The target was a thiol-disulfide isomerase-like thioredoxin from Shewanella.

Target sequence: MTLFRSLKLATVTLATSLILSLSAHASNFEKIPFEKTLFDQLQSQGNTVLIDVFAPWCPTCKKQQEVIGDYFAAHPDSEIKVLVVDFDEQPQWVKFFKAPRQSSLYLYKNGEQLWFSVAETREQKIFSALNSVSM

Starting antibody Fv, with heavy and light chains each numbered sequentially: VH: EVQLVESGGGLVQPGGSLRLSCAASGFTFDNYTMHWVRQAPGKGLEWVASIIILRDITYYADSVKGRFTISADTSKNTAYLQMNSLRAEDTAVYYCAREDFRDPEIKALDYWGQGTLVTVSS VL: DIQMTQSPSSLSASVGDRVTITCRASQSIHKLLAWYQQKPGKAPKLLIYSASSLQSGVPSRFSGSRSGTDFTLTISSLQPEDFATYYCQQSIDILYTFGEGTKVEIK

Co-folded model of the target and the binder:
């Protein structure tokens, strides 16, 4: 007759559940390499797309990605897709968007450009733009 | 031929206001970012303000933020600098200059006007 | 705020001399640096963009180079019309800054 009917497993399973919850939340923010076919598909499906013209040597671009990350952490249900144009390796798409430099940000929906900025790092400005097109 | 012609400089009291104009011709104005750069007597160059003409996006040096306003009128191919609450330190020759907005390789001021003198003195 | 430290502040040289002017950025600006020439009473003139690209119409005796955050303007054989003040300018951020200038004078 086993004396062990105590539920010591409950504490282990609770800690595991907390870890899995945090992991699931973080996976909603993904930076996707730009690809024209994917962009066109997302636009035809009515998704809002943030175009991030990025260079790894650009401090402003890194600050922008931090602010964008903060947005998705605060808005886990956002369906905005982030497509990253590599400024150095994808010059054809830099030209296509008519980006004047790295740190250019664009919002697109249904083939329409809804917002454009250069060198913007202020949280209020970026969040306001992302919120205004989430409809 | 490309031309940038500044005007509106002059003598003004501290705390006063002045509006500079930069009349552009010989190029497609909307394809450019316009800049104001100033030079105090015997001193170096200081960037003041910029406007991306096509998008009406503006930027300011900390030294002028809240006092100066850059604007443009595309129907007149003219950029403006409204200068308020002027100080003695604002005494300078003010240049307008252009930058090709559409070329990510040429981030430089490729054409400059002749400048207009602003003197802030009691 | 990106500081541009330019040296020397002045130099004296003779026609035909090789002249070297340096500019150091306080942080990485990649190759986004321009050089300007200014003669007394005149507007600045663009010489070099993107660290080493020669602007159209600028004589080939002018050249630019980069080593990390250190940038150099070289005049290979100084001419009488090259006595002027030279400025560097960073253009990586839209908040542009200039070096303090280097005055090149007749020896």
């Amino acid at each position: 007759m086993t004396l062990f009917r105590s539920l010591k497993l409950a504490t282990v399973t609770l800690a595991t559940s907390l870890i899995l919850s945090l992991s699931a939340h973080a996976s909603n923010f993904e930076k996707i390499p730009f690809e024209k076919t994917l962009f066109d598909q997302l636009q035809s499906q009515g998704n809002t797309v943030l175009i991030d013209v990025f260079a790894p040597w650009c401090p402003t671009c890194k600050k922008q990605q931090e602010v964008i990350g903060d947005y998705f952490a605060a808005h886990p249900d956002s369906e905005i897709k982030v497509l990253v144009v590599d400024f150095d390796e994808q010059p054809q798409w830099v030209k296509f968007f008519k980006a004047p430099r790295q740190s250019s940000l664009y919002l697109y929906k249904n083939g329409e450009q809804l917002w454009f900025s250069v060198a913007e790092t202020r949280e209020q400005k970026i969040f306001s733009a992302l919120n205004s097109v989430s409809m | 031929e490309v031309q940038l012609v500044e005007s509106g400089g002059g003598l003004v009291q501290p705390g006063g206001s002045l509006r500079l104009s930069c009349a552009a011709s010989g190029f497609t104005f909307d394809n450019y970012t316009m800049h104001w750069v100033r030079q105090a007597p015997g001193k170096g160059l200081e960037w003041v303000a910029s406007i991306i003409i096509l998008r009406d996006i503006t930027y300011y040096a900390d030294s002028v933020k809240g006092r100066f306003t850059i604007s443009a009128d595309t129907s007149k191919n003219t950029a403006y600098l409204q200068m308020n609450s002027l100080r003695a330190e604002d005494t300078a020759v003010y240049y307008c200059a252009r930058e090709d907005f559409r070329d990510p390789e040429i981030k430089a001021l490729d054409y400059w006007g002749q400048g207009t003198l602003v003197t802030v003195s009691s | 705020d990106i500081q541009m430290t330019q040296s020397p502040s002045s130099l004296s040289a003779s026609v035909g001399d090789r002249v070297t002017i340096t500019c150091r950025a306080s942080q990485s600006i990649h190759k986004l640096l321009a050089w300007y020439q200014q003669k007394p009473g005149k507007a600045p003139k663009l010489l070099i963009y993107s660290a080493s690209s020669l602007q159209s119409g600028v004589p080939s005796r002018f050249s630019g180079s980069r080593s990390g955050t250190d940038f150099t303007l070289t005049i290979s054989s100084l001419q009488p019309e090259d006595f002027a003040t030279y400025y560097c300018q960073q253009s990586i951020d839209i908040l542009y800054t200039f070096g303090e200038g280097t005055k090149v004078e007749i020896k």

Every structure and every effect on binding was a computational prediction rather than a measurement.

Basically, light Leu32Lys pushed predicted binding sharply downward. In the starting design, this CDR-L1 leucine lay against target Trp57, whereas the mutant could not be placed reliably on the target. A charged side chain was probably a poor partner for that part of the indole ring. The starting design remained the template.

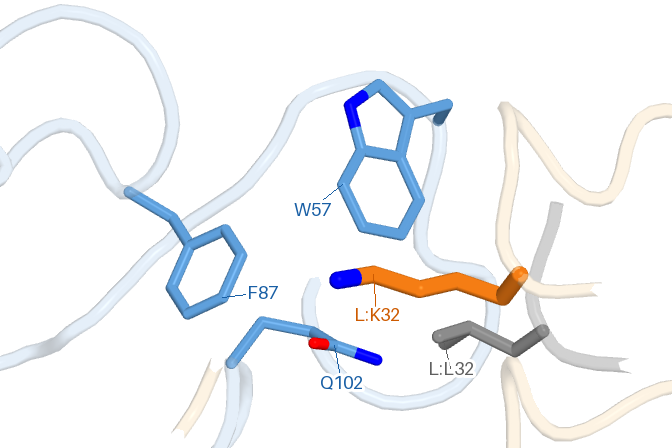
Light Leu32Lys is shown with target Trp57, Phe87 and Gln102, with the old side chain in gray, the new one in orange and target residues in blue. Here and below, any dashes link polar atoms that lie close in one sampled model; only those that persist from model to model count as bonds in the text.

Against the target, heavy Glu105Tyr made for a better predicted binder. The glutamate, in CDR-H3, had no consistent partner. Tyrosine rested against target Phe87 and Pro91 and hydrogen-bonded to the Phe87 backbone, apparently engaging a nonpolar patch ill suited to a carboxylate. This mutant became the template.

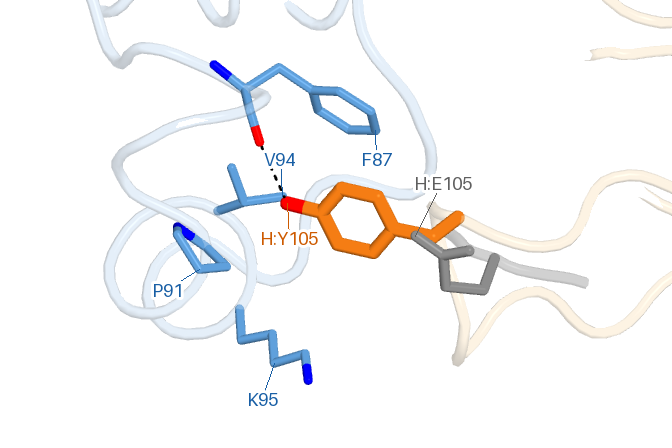
Heavy Glu105Tyr is shown with target Phe87, Pro91, Val94 and Lys95.

The modelled interaction between the target and the light Ile94Leu mutant suffered. In CDR-L3, isoleucine touched target Arg101 and Ala119; leucine kept Arg101 but traded Ala119 for Val118. Elsewhere, light Asp93 gained a hydrogen bond to target Thr60, while heavy Lys107 came near the like charge of target Arg101. Altered packing or repulsion may have outweighed the new bond, and isoleucine was retained.

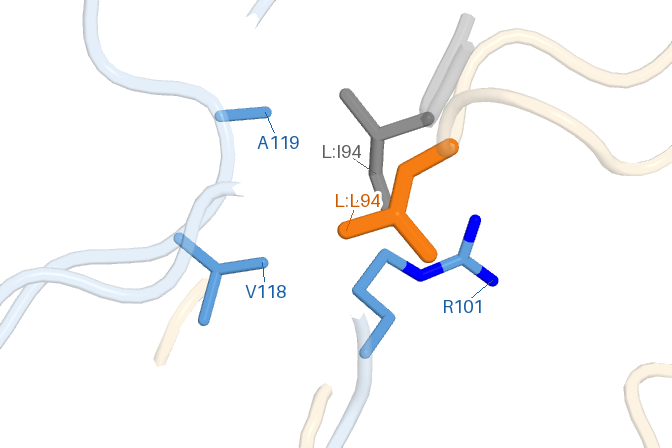
Light Ile94Leu appears beside target Arg101, Val118 and Ala119.

With heavy Tyr105Met, the computed association with the target deteriorated greatly. No dependable binding arrangement replaced the one in which tyrosine met target Phe87 and Pro91. Methionine is nonpolar but has neither a ring nor a hydroxyl, which suggested that hydrophobicity alone was insufficient here. The template kept its tyrosine.

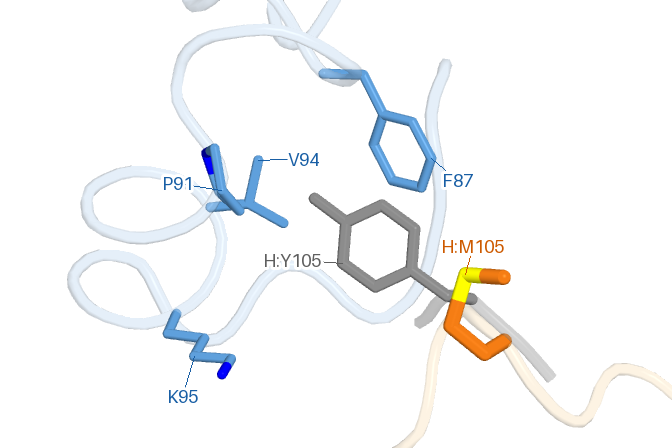
Heavy Tyr105Met is drawn with target Phe87, Pro91, Val94 and Lys95.

Light His30Ile drove predicted binding steeply downward. The CDR-L1 histidine had leaned on target Trp57, and with isoleucine the antibody's position became uncertain. A flat, polar ring may have complemented the tryptophan in a way that a branched aliphatic group could not. The mutation was discarded.

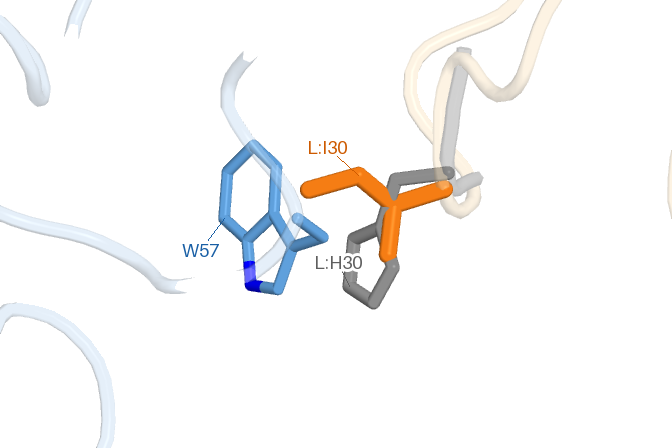
Light His30Ile, laid onto the template's pose, is shown with target Trp57.

Heavy Ile57Arg made for a far worse binder in the prediction. This CDR-H2 isoleucine had covered Phe116 on a strand of the target, and the mutant gave no trustworthy complex. A long, charged side chain presumably fitted poorly where a compact hydrocarbon had met the aromatic ring. The template was unchanged.

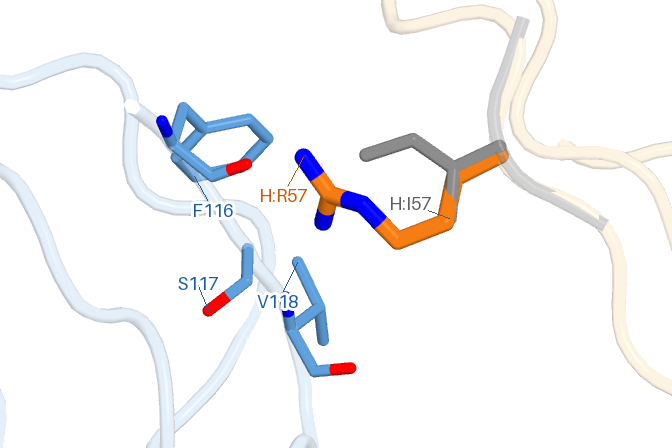
Heavy Ile57Arg, superimposed on the template's pose, is shown with target Phe116, Ser117 and Val118.

The predicted interaction between the target and the heavy Pro104Ile mutant suffered severely. The CDR-H3 proline had nestled among target Phe87, Val94 and Pro100, but the mutant's contacts could not be assigned with confidence. Since isoleucine is also nonpolar, proline's compact shape or its restraint of the loop was probably what mattered. Proline stayed.

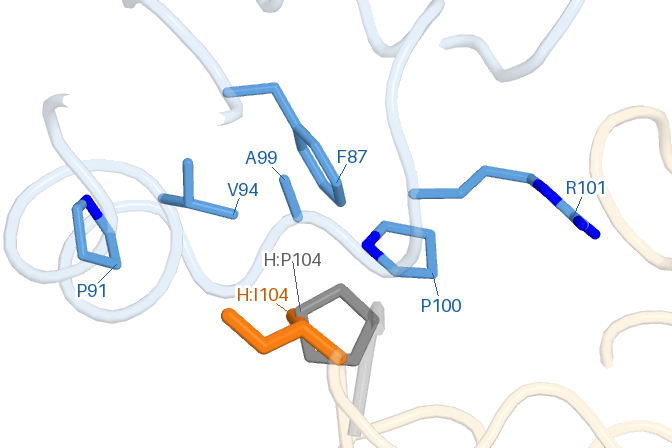
Heavy Pro104Ile appears among target residues including Phe87, Val94 and Pro100.

With heavy Arg102Thr, the modelled association with the target seemed to improve. Neither residue at this CDR-H3 position made a lasting contact with the target, so the contacts did not explain the gain. The threonine was carried forward into the template.

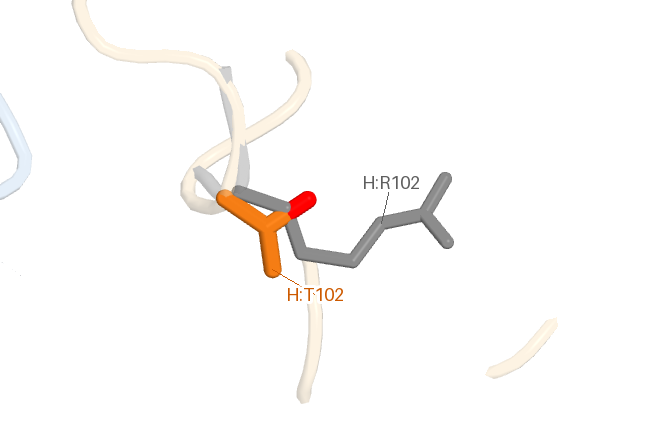
Heavy Arg102Thr is shown with no target residue near enough to draw.

Basically, heavy Pro104Trp pushed computed binding far downward. Proline's fit against target Phe87, Val94 and Pro100 again gave way to an ill-defined complex. The losses with both an aliphatic and a bulky aromatic replacement were consistent with a need for a small, rigid residue. The template retained proline.

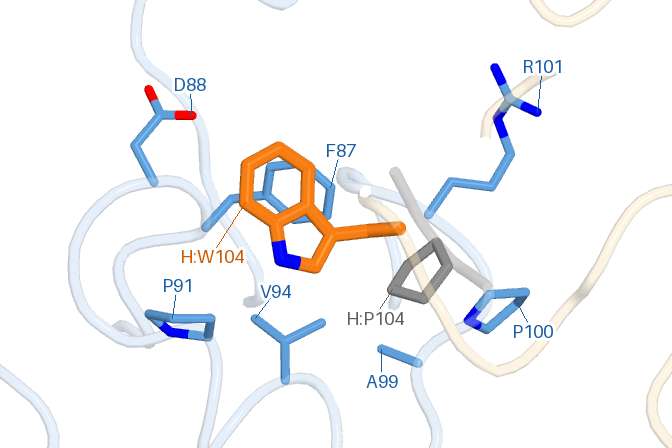
Heavy Pro104Trp is drawn among target residues including Phe87, Pro91, Val94 and Pro100.

Against the target, heavy Lys107Met was predicted to make a better binder. The CDR-H3 lysine had hydrogen-bonded to the backbone of target Pro100 while lying along target Arg101. Methionine gave up that bond, kept the arginine contact and also reached target Phe87. A neutral chain of similar length plausibly preserved packing without placing a positive charge beside the arginine. This mutant became the template.

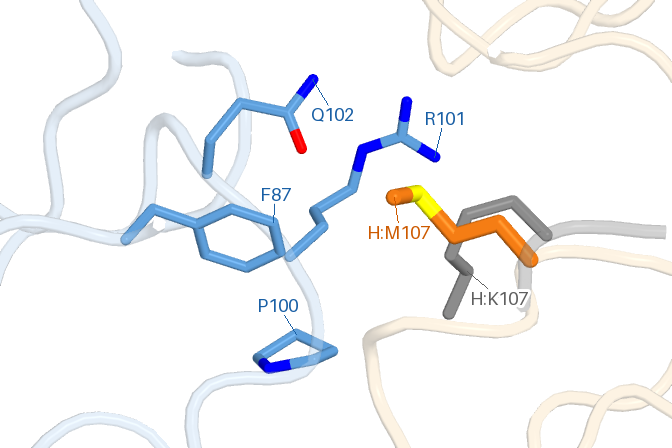
Heavy Lys107Met is shown with target Phe87, Pro100, Arg101 and Gln102.

The computed interaction between the target and the light Ser91Ile mutant suffered. Both residues at this CDR-L3 position bonded to target Arg101 through their backbone, and heavy Tyr105 even gained a contact with target Val94. These contacts did not account for the loss, although the larger, branched side chain may have crowded its own loop. Serine was kept.

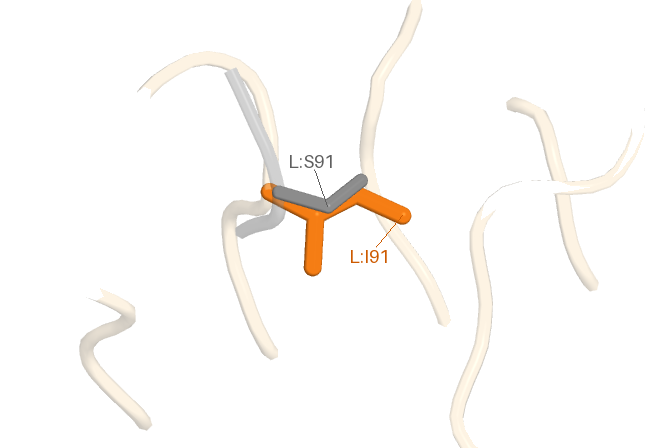
Light Ser91Ile is shown without target residues, none being within drawing range.

With light Asp93Ser, the predicted association with the target seemed to hold about level. Aspartate and serine alike only grazed target Arg101, suggesting that the negative charge at this CDR-L3 position contributed little despite the nearby arginine. The mutation was not adopted.

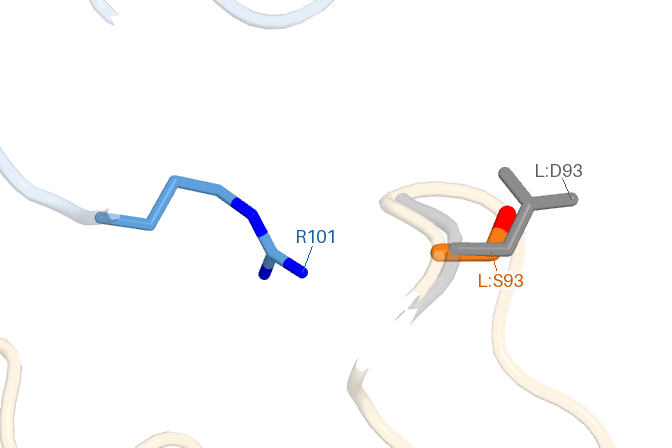
Light Asp93Ser appears beside target Arg101.

Together, heavy Arg55Tyr + light Ile94Val pushed predicted binding upward. In CDR-H2, arginine had hydrogen-bonded to target Gln113 and rested on target Phe116. Tyrosine lost that bond but lay against target Pro100 as well as Phe116, and formed hydrogen bonds to target Tyr106 and the backbone of target Phe97 and Lys98. The light-chain valine, branched like isoleucine, preserved the contacts with target Arg101 and Ala119.

Around them, heavy Ile52 gained contact with target Pro100 and heavy Leu54 with target Lys98, while light Tyr96 lost its hydrogen bond to target Arg101. The tyrosine's contacts changed most, but neither mutation was tested alone, so the credit could not be divided. Both entered the template.

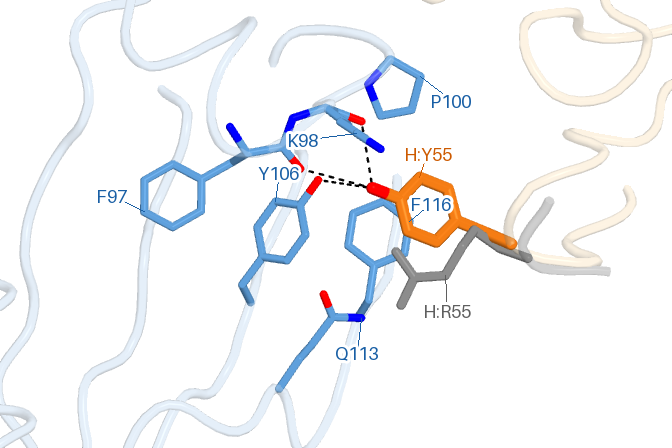
Heavy Arg55Tyr is drawn with target Phe97, Lys98, Pro100, Tyr106, Gln113 and Phe116.

Against the target, heavy Ile106Lys made for an essentially unchanged binder in the prediction. Neither side chain at this CDR-H3 position engaged the target steadily, which probably explained why a charge was tolerated. The contact between heavy Leu54 and target Lys98 disappeared without evident cost. The template kept isoleucine.

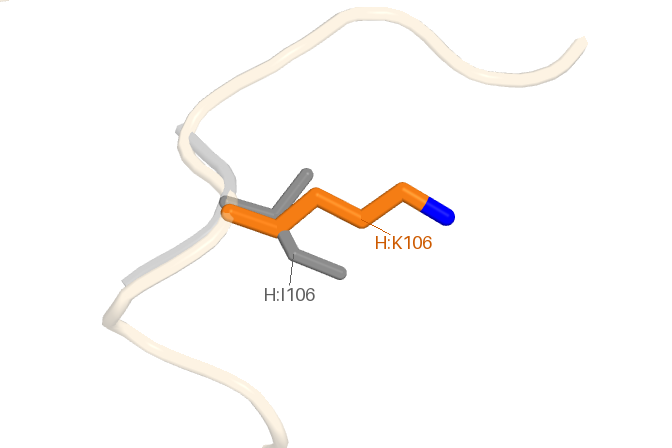
Heavy Ile106Lys is shown with no target residue close enough to include.

The modelled interaction between the target and the heavy Phe101Trp mutant benefited. The CDR-H3 phenylalanine had touched only target Pro100, whereas tryptophan spanned both Pro100 and Lys98. Heavy Leu54 lost its contact with that lysine, and heavy Tyr55 lost its hydrogen bonds to target Tyr106 and the target Phe97 backbone. The broader ring apparently more than repaid these losses, and the mutation was kept.

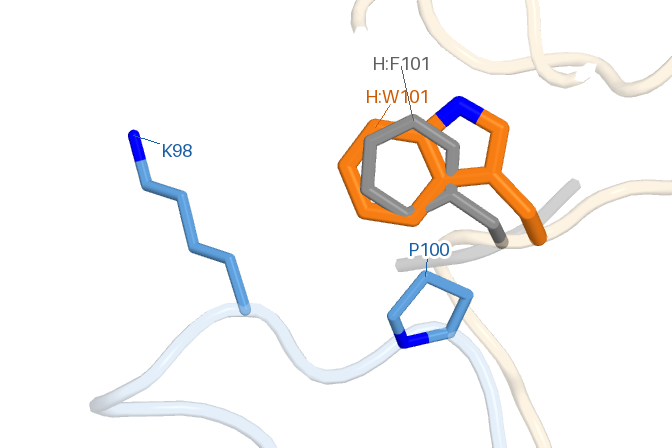
Heavy Phe101Trp appears with target Lys98 and Pro100.

The best design overall carried heavy Arg55Tyr + Phe101Trp + Arg102Thr + Glu105Tyr + Lys107Met with light Ile94Val. It was predicted to bind far better than the starting antibody, through a confidently modelled interface.

Final sequence: VH: EVQLVESGGGLVQPGGSLRLSCAASGFTFDNYTMHWVRQAPGKGLEWVASIIILYDITYYADSVKGRFTISADTSKNTAYLQMNSLRAEDTAVYYCAREDWTDPYIMALDYWGQGTLVTVSS VL: DIQMTQSPSSLSASVGDRVTITCRASQSIHKLLAWYQQKPGKAPKLLIYSASSLQSGVPSRFSGSRSGTDFTLTISSLQPEDFATYYCQQSIDVLYTFGEGTKVEIK

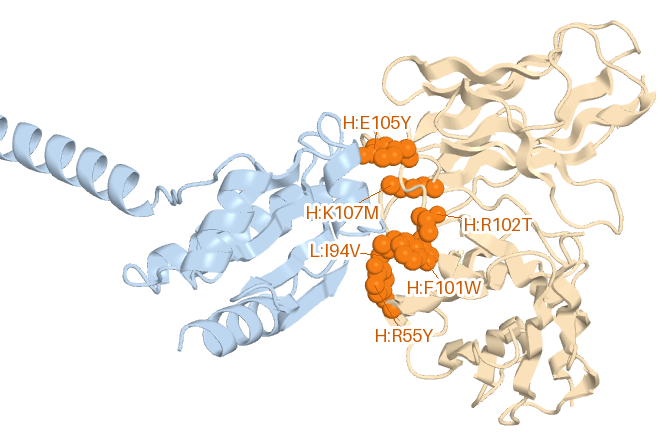
The final complex is shown with the target in pale blue, the antibody in pale orange and the side chains that differ from the start as orange spheres.

The predictions favored a binder that covered the target's aromatic and proline residues with well-fitted, uncharged side chains. Around target Phe87, they preferred a compact proline at heavy 104 and a tyrosine at heavy 105 that combined packing with a hydrogen bond. Target Lys98 and Pro100 suited a broad tryptophan at heavy 101, and target Phe116 suited isoleucine at heavy 57. Heavy Tyr55 bridged those two patches, though it was tested only alongside light Val94. Target Trp57 was best served by histidine at light 30 and leucine at light 32. Beside target Arg101, the favored residues were neutral methionine at heavy 107, small serine at light 91 and a beta-branched side chain at light 94, with the backbones of light 91 and 92 supplying hydrogen bonds.

The changes to avoid, by the same predictions, were placing a positive charge at light 32 or heavy 57, exchanging the rings at light 30 or heavy 105 for open chains, enlarging heavy 104 or light 91, and shifting the branch point at light 94.